# Reading the interface of a minibinder against EPAC-1

The starting design is a helical minibinder of 118 residues that sits against a mostly helical patch of Rap guanine nucleotide exchange factor 1 (EPAC-1) from *Caenorhabditis elegans*.

Target sequence: CGYSVMAGKAEKILEYVLETRIDALGDDISELDVFVEDFILTHDAFMPDNTVCNFLKSYYFRTPYRATRDSITDSCTEEVRCKRRVVQFVYVWCSLLRVNFFLNPVTNSFVEELFCHVIDDRKRLGGMEDILTRIGSIR

Starting binder: DPEEQIKLWEEALRLDPEDPAALYRLARAYLSKGQHDRALDVLEKALSIDPDDPYVWWFMGYVYRRMGRLEKAAEHFERAVELAPDDELYLKFLAAVYEELGRKEEAEKLYRRARELK

Binder helix 2 meets target I40, T42, D44 and N100. Helices 4 and 6 cover target L32, L41 and L96, while charged side chains pair with target E37, D38 and R98. Every binding outcome here is inferred from predicted structures, with nothing measured. Each variant is compared with its parent, the best design so far.

## 1. Position 87

What does D to Q at position 87 do?

Predicted affinity is far lower, so the parent stays. In a binder loop, D87 forms a salt bridge with target R98, and glutamine removes the negative charge. That loss is a plausible cause, but the variant cannot be placed reliably enough to read its contacts.

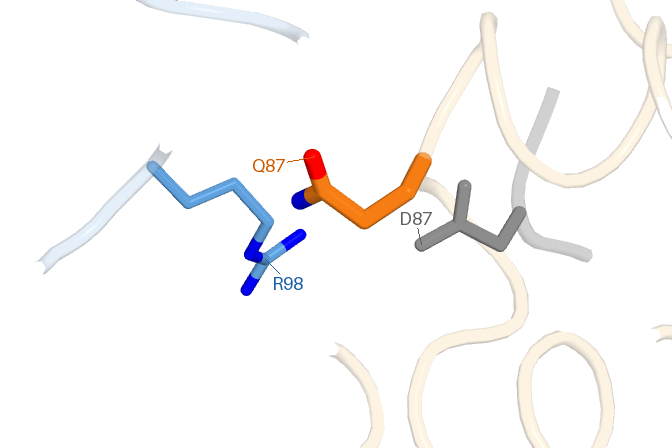
D to Q at position 87 beside target R98, with the old side chain gray, the new one orange and the target blue. In every panel, a dashed line is a polar contact in that particular model; the text counts only contacts that most of the models share.

## 2. Position 28

How does R to M at position 28 fare?

Predicted binding is about the same, and the mutation is set aside. On binder helix 2, R28 hydrogen-bonds to the backbone of target I40 and pairs with target D44. Methionine instead rests against target L41, so nonpolar packing may offset the lost polar contacts.

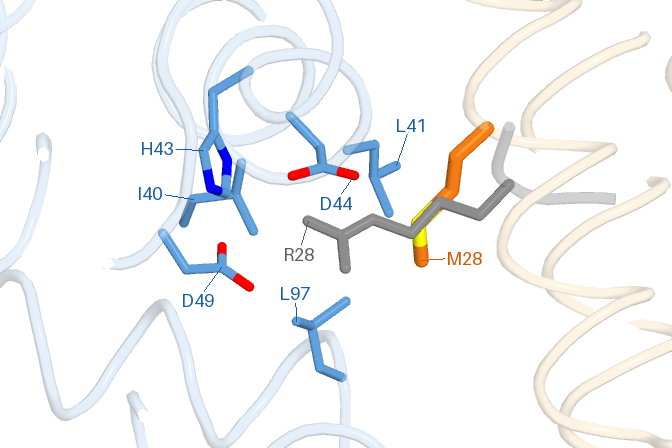
R to M at position 28, with target I40, L41 and D44.

## 3. Position 24

What follows from Y to W at position 24?

The mutation is predicted to strengthen binding, and this variant becomes the parent. Tyrosine on binder helix 2 lies against target N100, whereas tryptophan also reaches target L97. The larger ring probably helps by covering more nonpolar surface.

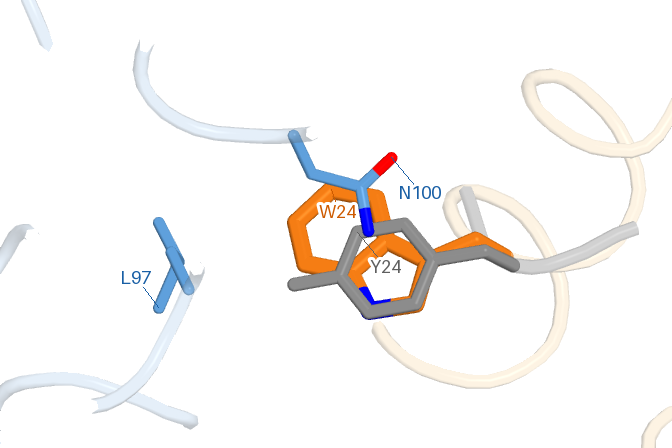
Y to W at position 24, with target L97 and N100.

## 4. Positions 28 and 93

What happens with R to N at position 28 plus F to K at position 93?

Together they are predicted to weaken binding, and neither is kept. Binder N28 retains a hydrogen bond to the backbone of target L41 but loses arginine's contacts with target I40, H43 and D44. On helix 6, lysine trades phenylalanine's packing against target L32, E37 and L96 for a salt bridge with that glutamate. Either mutation, or both, could be responsible.

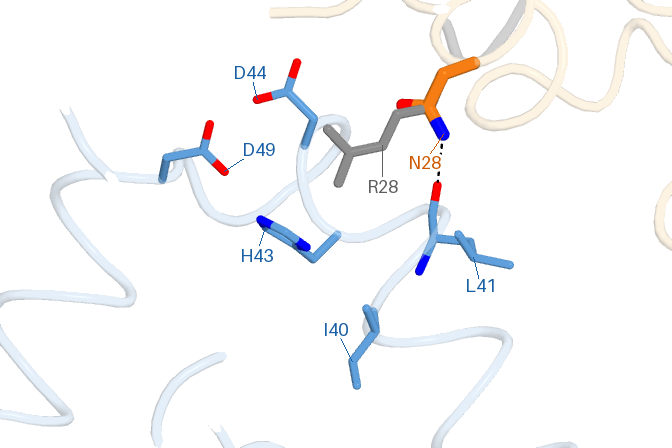
R to N at position 28, with target I40, L41, H43 and D44.

## 5. Positions 2, 24 and 25

How do P to M at position 2, W to F at position 24 and R to L at position 25 combine?

Predicted affinity hardly moves, leaving the parent in place. Binder M2 adds target D44 to proline's contact with target A45, and F24 preserves the packing against target L97 and N100. Binder R25 only grazes target N104, and leucine finds no lasting partner. The main contacts survive, which fits the outcome.

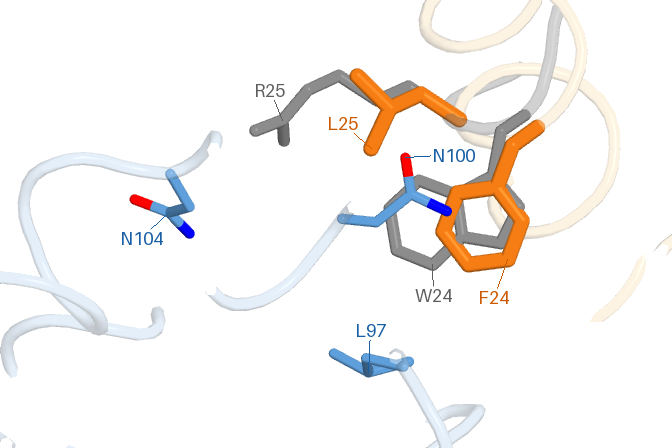
W to F at position 24 and R to L at position 25, with target L97, N100 and N104.

## 6. Positions 1 and 87

What comes of D to V at position 1 with D to Q at position 87?

The pair is predicted to weaken binding greatly and is dropped. Valine gives the binder's previously unengaged first residue a contact with target Y3. Binder Q87 hydrogen-bonds to target R98 in place of the salt bridge. Given variant 1, the missing charge at position 87 is the likelier cause.

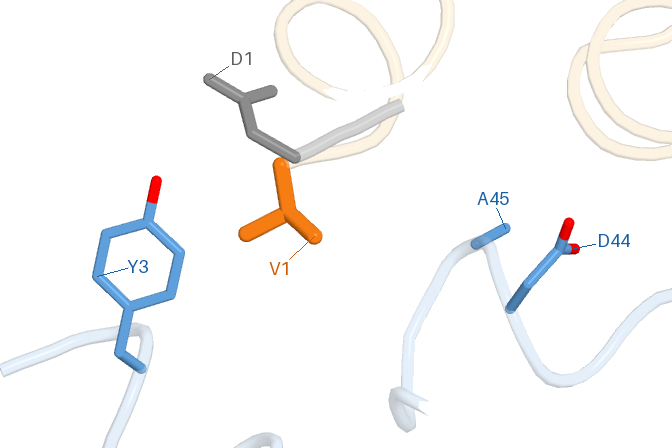
D to V at position 1, with target Y3, D44 and A45.

## 7. Positions 5, 21 and 32

What is the effect of Q to R at position 5, A to F at position 21 and S to G at position 32?

Predicted affinity is higher, and all three pass into the new parent. Binder Q5 and A21 have no stable partners, but R5 on helix 1 forms a salt bridge with target D44, and F21 on helix 2 lies across target N100, L103 and N104. Glycine gives up serine's hydrogen bonds to target D44 and the T42 backbone. The gains appear to outweigh this loss, though no single mutation can be credited.

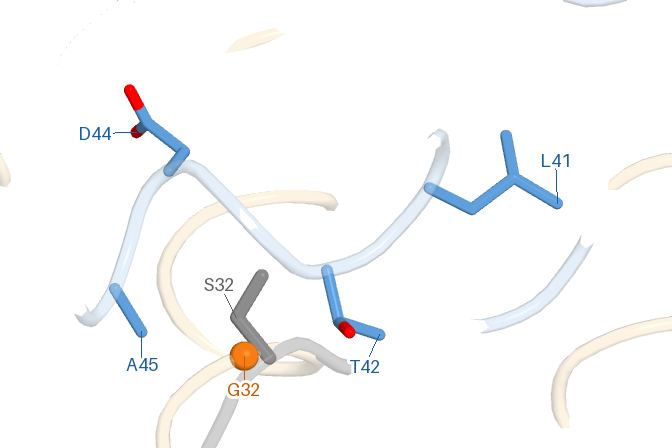
S to G at position 32, with target T42, D44 and A45.

## 8. Position 96

Where does A to K at position 96 leave the design?

Predicted binding is essentially unchanged, so alanine stays. On binder helix 6, alanine makes no sustained contact, and lysine merely brushes target L32, apparently adding little.

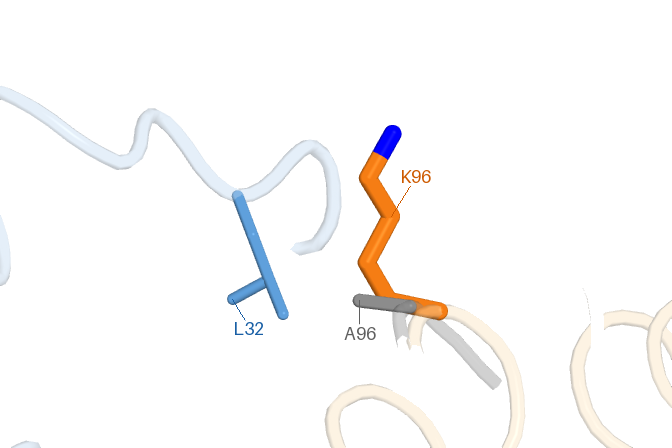
A to K at position 96, with target L32.

## 9. Position 96

How does A to M at position 96 compare?

This variant is level with the parent in predicted affinity and is not kept. Methionine settles against target L32, which alanine does not reach. The contacts do not explain why this nonpolar pairing brings no gain.

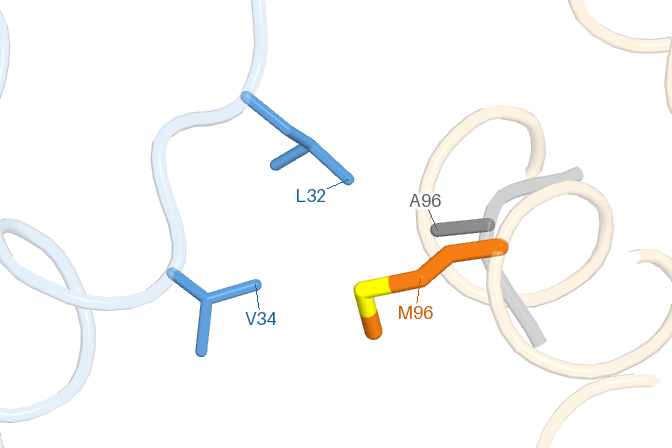
A to M at position 96, with target L32 and V34.

## 10. Position 93

What does F to R at position 93 do?

Predicted affinity holds steady, and the parent keeps phenylalanine. Arginine replaces the ring's packing against target L32, E37 and L96 with a salt bridge to target E37 and hydrogen bonds to the target backbone at S30 and L32. These polar contacts seem to be an even exchange.

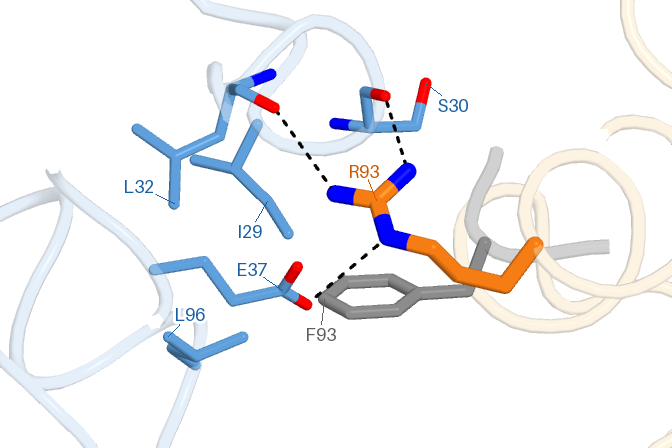
F to R at position 93, with target S30, L32, E37 and L96.

## 11. Position 96

How does A to R at position 96 fare?

It is predicted to strengthen binding and is carried forward. Unlike alanine, arginine lies against target V34 and forms a salt bridge with target E37. Lysine makes neither contact, suggesting that arginine's reach and broad charged tip matter beyond positive charge alone.

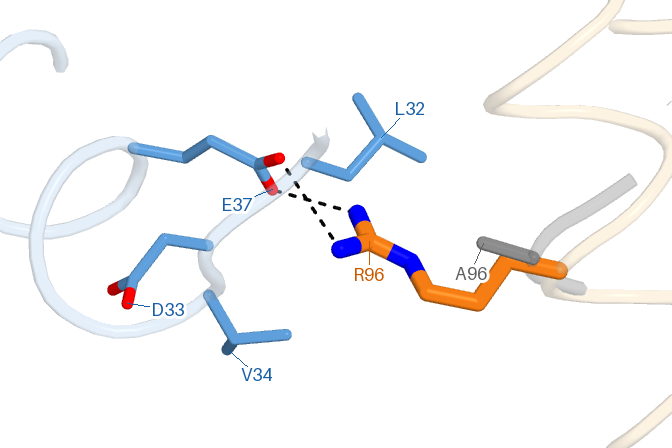
A to R at position 96, with target V34 and E37.

## 12. Position 21

What follows from F to Y at position 21?

Little changes in predicted binding, and phenylalanine is retained. Both rings cover target N100, L103 and N104, so the added hydroxyl appears tolerated without contributing much.

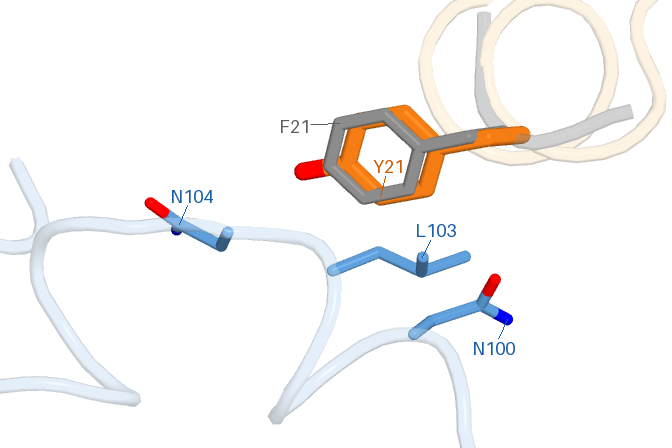
F to Y at position 21, with target N100, L103 and N104.

## 13. Positions 28, 33 and 58

What happens with R to N at position 28, K to V at position 33 and W to F at position 58?

Predicted affinity is slightly lower, so the parent stands. Binder N28 keeps the hydrogen bond to the backbone of target L41 but loses those to target I40 and H43. Either residue at position 33 only skims target A45. On binder helix 4, W58 rests against target L41 and L96, while the smaller phenylalanine scarcely reaches the latter. The losses at positions 28 and 58 may both contribute.

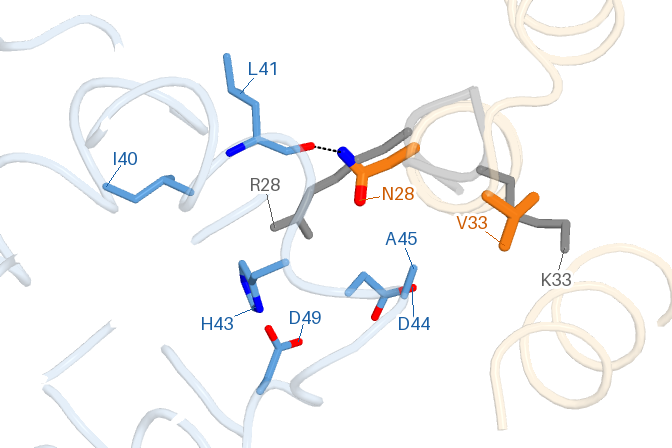
R to N at position 28 and K to V at position 33, with target I40, L41, H43 and A45.

## 14. Position 88

What is the effect of E to N at position 88?

Predicted binding stays much the same, and the mutation is not adopted. Glutamate on binder helix 6 hydrogen-bonds to target loop residue S30, while the shorter asparagine has no regular partner. That bond therefore seems dispensable.

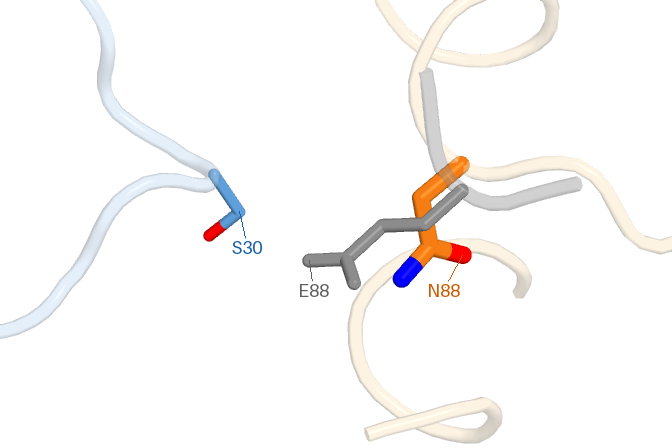
E to N at position 88, with target S30.

## What this target wants from a binder

Variant 11 is the best overall, with far higher predicted affinity than the start. It carries the new residues R5, F21, W24, G32 and R96.

Final binder: DPEERIKLWEEALRLDPEDPFALWRLARAYLGKGQHDRALDVLEKALSIDPDDPYVWWFMGYVYRRMGRLEKAAEHFERAVELAPDDELYLKFLARVYEELGRKEEAEKLYRRARELK

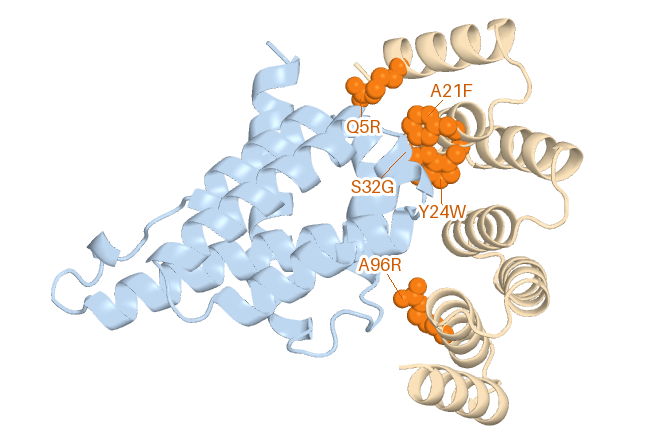
The final complex, with the target pale blue, the binder pale orange and side chains that differ from the start as orange spheres.

The predictions favor aromatic packing bordered by matched charges. Binder W24, Y55, W58, Y62 and F93 cover the target's leucines, and either F or Y suits position 21. The clearest charge preferences are aspartate at position 87, facing target R98, and arginine at position 96, facing target E37. Binder R5, opposite target D44, may also help.

The predictions argue most strongly against glutamine at position 87. Combinations that shorten binder R28 to asparagine while replacing F93 or W58 are also disfavored. An added contact alone, such as methionine's at position 96, need not raise predicted affinity.